Q: What are the target and the starting binder?

A: The target is Metallopeptidase toxin 4 from Streptomyces, possibly one domain of it: MNLTVEVAQLFGRREIVRQVKRLAPLAAREITYTVPGRLAEVRIVVTGPKALPGLIVEAETALLDGEPSRSHASRELRETRQLARTAQARAVPTPEGGAVLLVNAMEHRTTHEVAVTLVHELTHAAQFTRRGVLERIVGDRNDAYGLRRQRPREAREYLREVEEHEREAYEAEYLADRIA

The binder is a nanobody, numbered sequentially rather than by an antibody scheme: QVQLVESGGGPVEAGGSLRLSCAASGRTYDILSMAWFRQAPGKEREFLSVLKWLFGTPSIADSVKGRFTMSRDPAKITVYLQMNGLKPEDTAVYYCAAGEVVGLDLETIREEMDDWGQGTQVTVSS

Co-folded model of the target and the binder:
Amino acid sequence: MNLTVEVAQLFGRREIVRQVKRLAPLAAREITYTVPGRLAEVRIVVTGPKALPGLIVEAETALLDGEPSRSHASRELRETRQLARTAQARAVPTPEGGAVLLVNAMEHRTTHEVAVTLVHELTHAAQFTRRGVLERIVGDRNDAYGLRRQRPREAREYLREVEEHEREAYEAEYLADRIA
Amino acid sequence: QVQLVESGGGPVEAGGSLRLSCAASGRTYDILSMAWFRQAPGKEREFLSVLKWLFGTPSIADSVKGRFTMSRDPAKITVYLQMNGLKPEDTAVYYCAAGEVVGLDLETIREEMDDWGQGTQVTVSS
């Protein structure tokens, strides 16, 4: 497992960045022992609220079968801005089976908040390695960007899985108490 | 409403090197790609290089591959063009561009750039 931390389009917040660097390997160890799946390549990117939506869209488009039209990309960017307005973080799989974890430094005040976020997002990174999960995410993202339509049954299955995976990630947040 | 400011141009002797910088300011959160172009007198604007922000290995035009490289500052919205082995035919105004484009379709990249800098002159003497 390779775990890296980098900064993108963020001015300041050096202490939060330091805590992400310190806590990320500790959180990864807790997830590896507790959450079904594994951690492949994980790239943590600490950023701010204004850049976060664009970085999410960039990460998602790396999953696509080709280049989305400008109108689809713009629509997805607008929708992502709406949904991510006060988001603490977002996890996106990579085509190779790893994950990009985008962390909004401005939504974190304490070391414990950083630990909770890292545990939550690393749980998603482990979920991405489970059988069929990456393929369903790729299918949904290609449909959203207009490259390949998914069937209504596939869309419903994806949404159920997202809800289950989010509940699991919240349930795992107690692991943050072990590292901060 | 993005402002792009190029710097680092100027006169240089053939065989020399220059490093151009482009800093973005304003509403920079919509920038998903940044690119370098150049325009020699009497010619059309020529694509040189482009990168995306997260997953960017730069794409470099064949005409300058091996001599020019593109990079970014990991923490800011700033890109660089390192130009080595400069020749008189590299004399041009060099432009920085930025857009919401996440693709690398080089045939359409010029039309997909949303914002352009004012340019910086590079003059290579023999």

Q: Where do they meet?

A: The target site combines helices bearing L55, E58, A59, R70 and R81, strands bearing E6, A8, R43 and V45, and loops bearing Q9, K50 and E67. All three of the binder's CDR loops reach it. Every structure and binding effect here is calculated, not measured.

Q: The first trial is D105R, in the binder's CDR3. What happens?

A: It is predicted to be neutral. D105 has no stable contact, while arginine lies against target E67 and hydrogen-bonds to its backbone, to no apparent gain. The parent sequence, meaning the best design so far, stays the same.

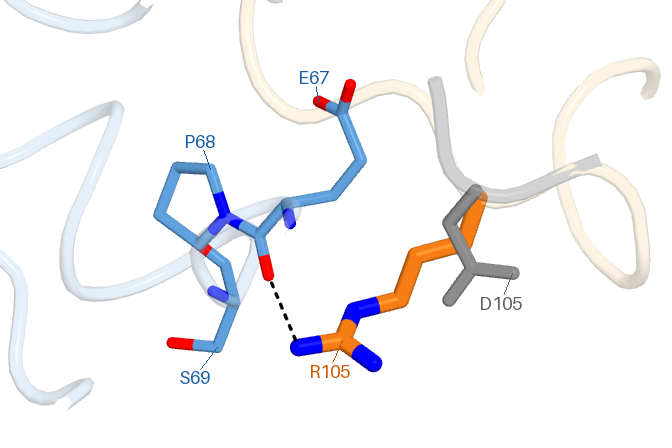
D105R near target E67, P68 and S69, with the old side chain gray, the new one orange and target residues blue. Here and below, any dashes link polar atoms that lie close in one sampled model; the description keeps to bonds found in a majority of the models.

Q: What about Y29D, in CDR1?

A: This swap is expected to hurt. Y29 rests against target K50, and with aspartate the binder has no reliable modelled position. An opposite charge near the lysine apparently cannot replace the ring, so tyrosine stays.

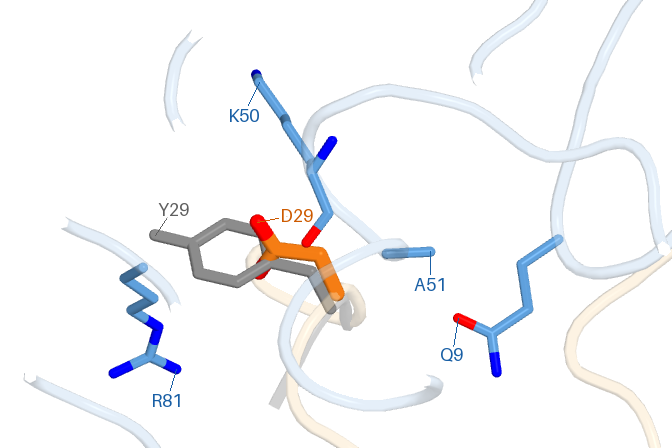
Y29D, overlaid on the parent's pose, near target Q9, K50 and A51.

Q: And F55R, in CDR2?

A: It is predicted to be deleterious and is dropped. F55 lies against target E58, A59 and A62, and its backbone hydrogen-bonds to E58. Arginine leaves the placement uncertain, perhaps because this spot suits a nonpolar ring despite the nearby glutamate.

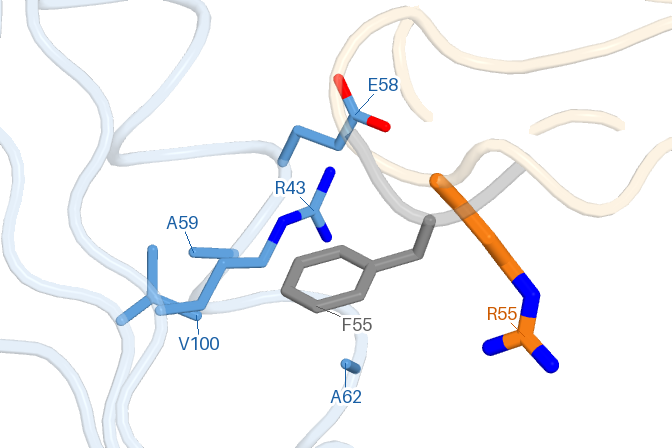
F55R near target R43, E58, A59 and A62.

Q: How does Y29R fare?

A: It is expected to hurt badly, so Y29 remains. No dependable pose emerges to show what replaces the contact with target K50. Like charges may repel, but aspartate's result suggests that losing the ring also matters.

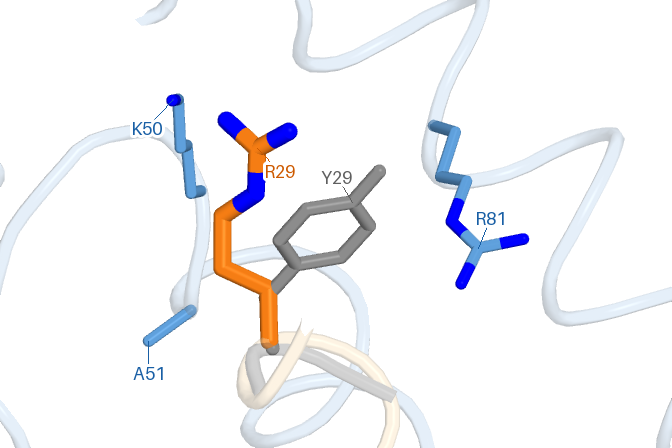
Y29R, overlaid on the parent's pose, near target K50, A51 and R81.

Q: What does D30N do in CDR1?

A: The prediction is neutral, and D30 is retained. Its salt bridge to target R81 becomes a hydrogen bond, while binder V101 gains contact with target R70. The negative charge seems dispensable when a polar partner remains.

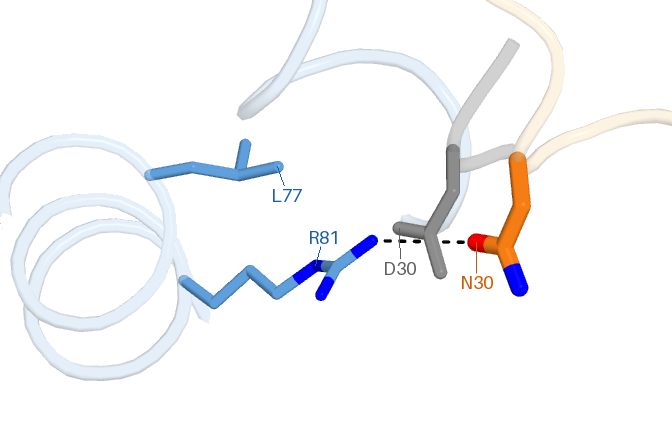
D30N near target L77 and R81.

Q: What about L54G, in CDR2?

A: This is predicted to be strongly deleterious and is discarded. Binder L54 nestles among target V45, L55, E58 and A59, with backbone hydrogen bonds to R43 and E58. With glycine the pose is unresolved, plausibly because a largely hydrophobic pocket is left empty and the loop loosens.

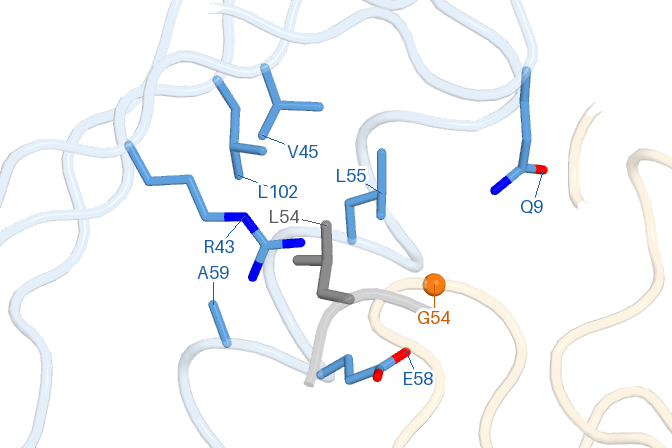
L54G near target V45, L55, E58 and A59.

Q: And D114E, in CDR3?

A: It is expected to make little difference, so D114 stays. Both acids form a salt bridge with target R70, whose flexible side chain can probably accommodate either length.

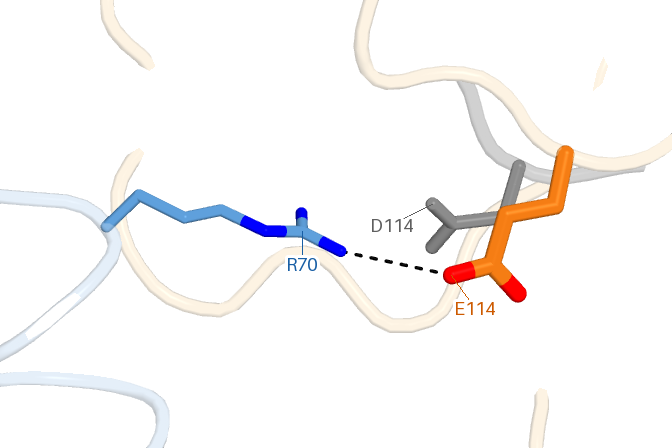
D114E beside target R70.

Q: What comes of L54R?

A: It is expected to hurt greatly, and the parent sequence stands. Leucine's fit against target V45 and L55 gives way to an uncertain pose. Burying a charge among those nonpolar side chains is probably costly.

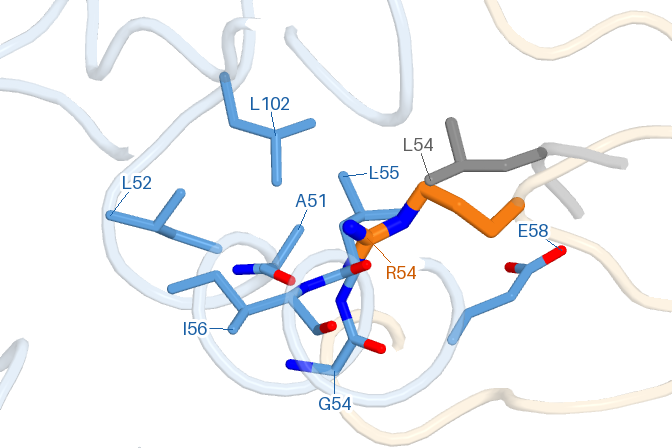
L54R, overlaid on the parent's pose, near target G54, L55 and E58.

Q: How about Y29M?

A: Methionine is predicted to be highly deleterious and is not kept. The binder cannot be placed with confidence, which suggests that a flexible hydrophobic chain is no substitute for a flat ring against target K50.

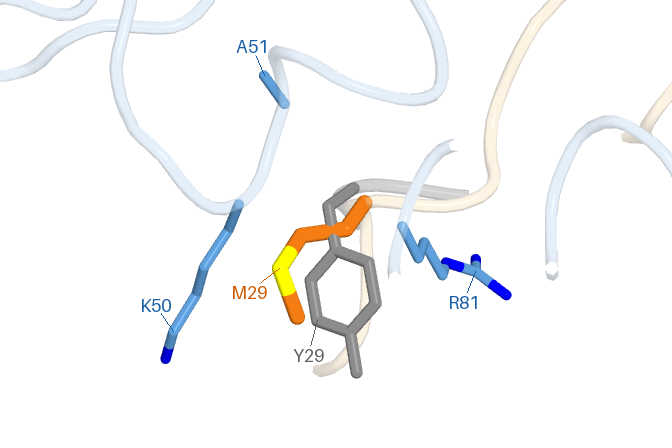
Y29M, overlaid on the parent's pose, near target K50 and A51.

Q: What does L54F do?

A: It is predicted to be beneficial and enters the parent sequence. Phenylalanine keeps leucine's contacts with target V45 and L55 and the backbone bond to E58, gives up the bond to R43 and the packing against E58 and A59, and reaches E6 and A8. The larger ring probably fills the pocket better. Elsewhere, binder T28 and Y29 gain hydrogen bonds to target Q9, Y29 meets A51, and binder F55 leaves A62.

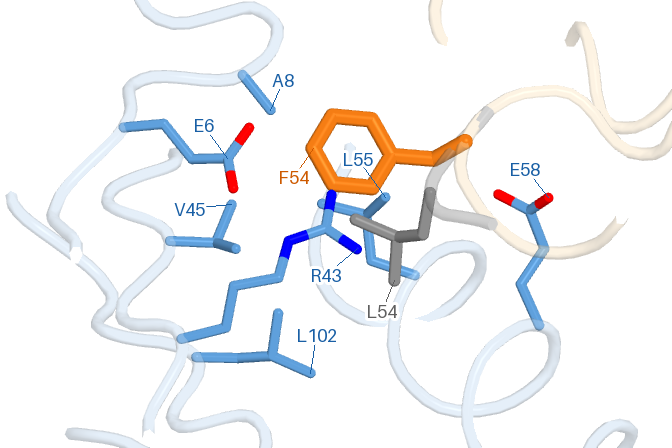
L54F near target E6, A8, V45 and L55.

Q: And F55Y?

A: This swap is expected to hurt severely, so F55 stays. Its ring now sits among target R43, L55, E58, A59 and V100, whereas tyrosine yields no trustworthy pose. The added hydroxyl may lack room or a hydrogen-bond partner there.

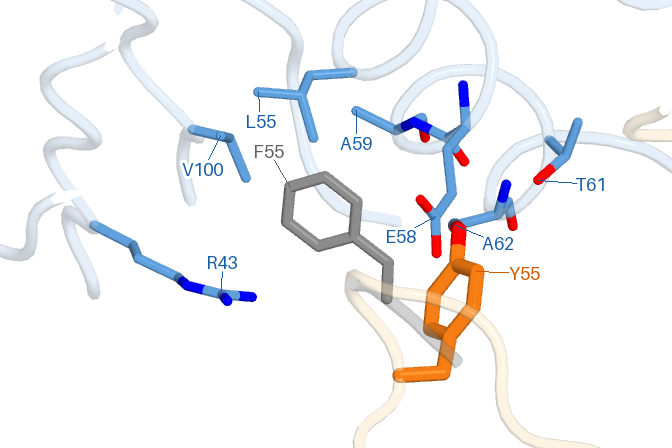
F55Y near target R43, L55, A59 and V100.

Q: What happens with Y29G?

A: The predicted effect is strongly deleterious, and the swap is dropped. Y29 covers target K50 and A51 and bonds to Q9 through its backbone. Glycine could in principle make that bond, yet its pose is unsettled, again pointing to the ring.

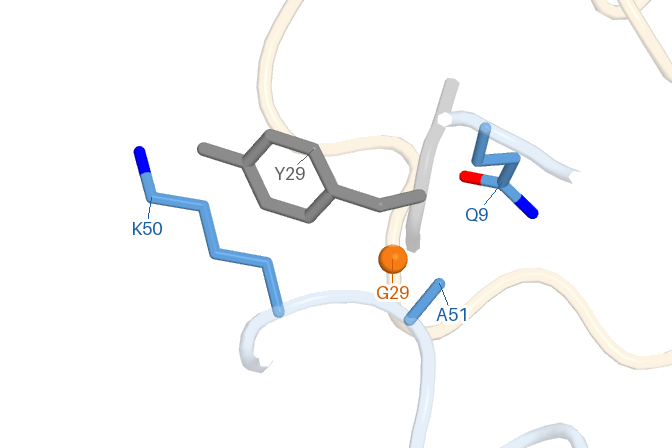
Y29G near target Q9, K50 and A51.

Q: What about D105R on the current parent sequence?

A: Here it is expected to help, and it is carried forward. Where aspartate makes no lasting contact, arginine hydrogen-bonds to the backbone of target E67 and touches S69. The parent now carries F54, but the contacts resemble those of the neutral trial and do not explain the difference.

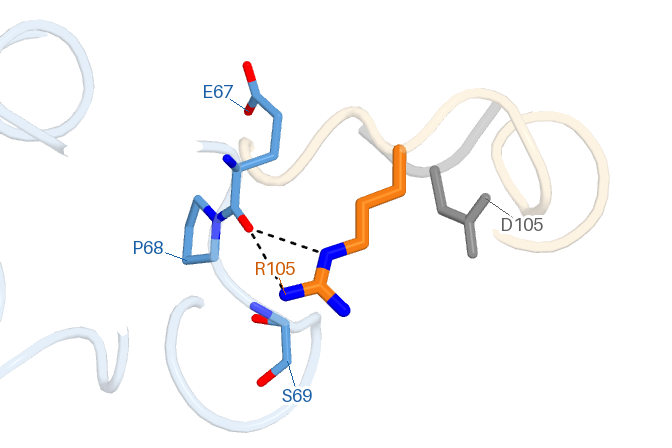
D105R near target E67, P68 and S69.

Q: How does Y29W fare?

A: Tryptophan is predicted to be beneficial and joins the parent sequence. It keeps the packing on target K50 and A51 and makes a backbone bond to Q9, which tyrosine shows in the earlier parent but not this one. Its broader ring probably covers the lysine's hydrocarbon stem and the alanine more fully.

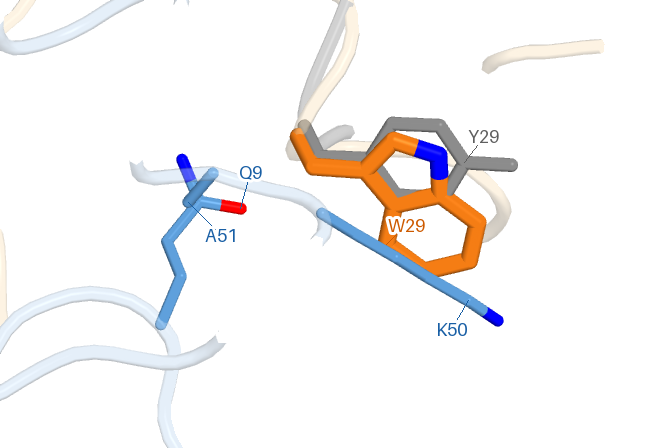
Y29W near target Q9, K50 and A51.

Q: And F54L?

A: The reversal is expected to hurt substantially, so F54 remains. Leucine regains its original contacts but no longer reaches target E6 and A8. Binder T28 loses its bonds to target Q9, binder F55 trades target R43 for A62, and binder I77 returns to Q9. Binder R72 also comes near the like-charged target R43. The ring at position 54 therefore seems to influence how the wider interface sits.

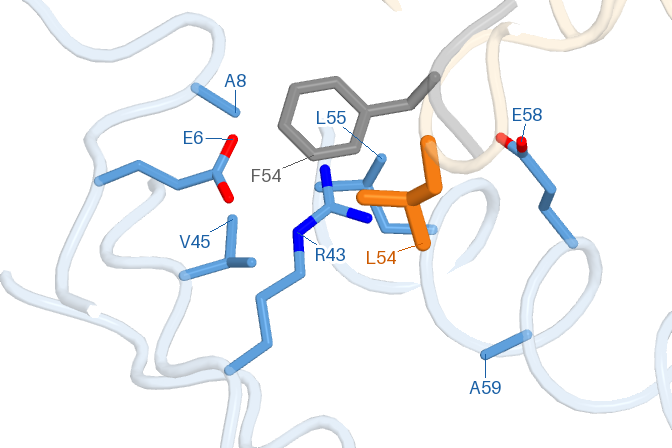
F54L near target E6, A8, V45 and L55.

Q: What about W53L, in CDR2?

A: It is predicted to be deleterious and is left out. W53 only grazes target Q9 and E58, and leucine just brushes E58. However, binder F55 and G56 lose their backbone bonds to E58, and F55 loses target V45. New contacts from binder L32 to E58 and I77 to Q9 apparently do not compensate. Tryptophan may be bracing the loop.

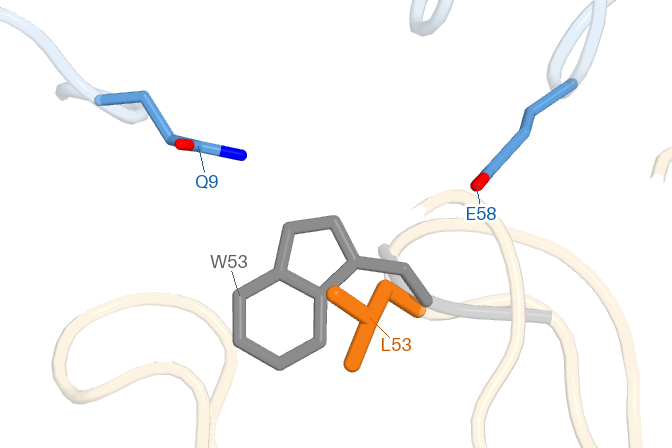
W53L near target Q9 and E58.

Q: Which design is best overall?

A: The one carrying Y29W, L54F and D105R, which has a confidently modelled interface and is predicted to be far better than the start: QVQLVESGGGPVEAGGSLRLSCAASGRTWDILSMAWFRQAPGKEREFLSVLKWFFGTPSIADSVKGRFTMSRDPAKITVYLQMNGLKPEDTAVYYCAAGEVVGLRLETIREEMDDWGQGTQVTVSS

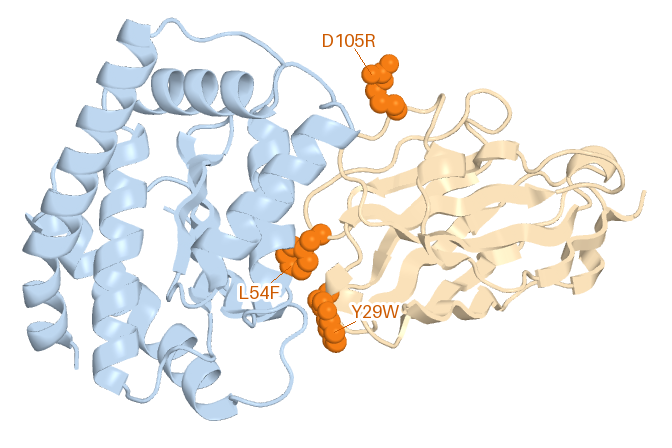
The final complex, with the target pale blue, the binder pale orange and the changed side chains as orange spheres.

Q: What does this target want from a binder?

A: The predictions favor aromatic packing supported by backbone hydrogen bonds. Binder positions 54 and 55 do best with phenylalanine, against the target surface around A8, V45, L55 and V100, with their backbones bonded to E58. Position 29 prefers a large ring, ideally tryptophan, over target K50 and A51, and W53 seems to support CDR2.

Polar contacts look more forgiving. Binder position 30 accepts aspartate or asparagine opposite target R81, and 114 accepts either acid opposite R70. Arginine at 105, beside target E67, is favored in the design carrying F54.

The predictions argue against non-aromatic residues at 29, leucine at 53, a smaller or positively charged side chain at 54, and arginine or even tyrosine at 55.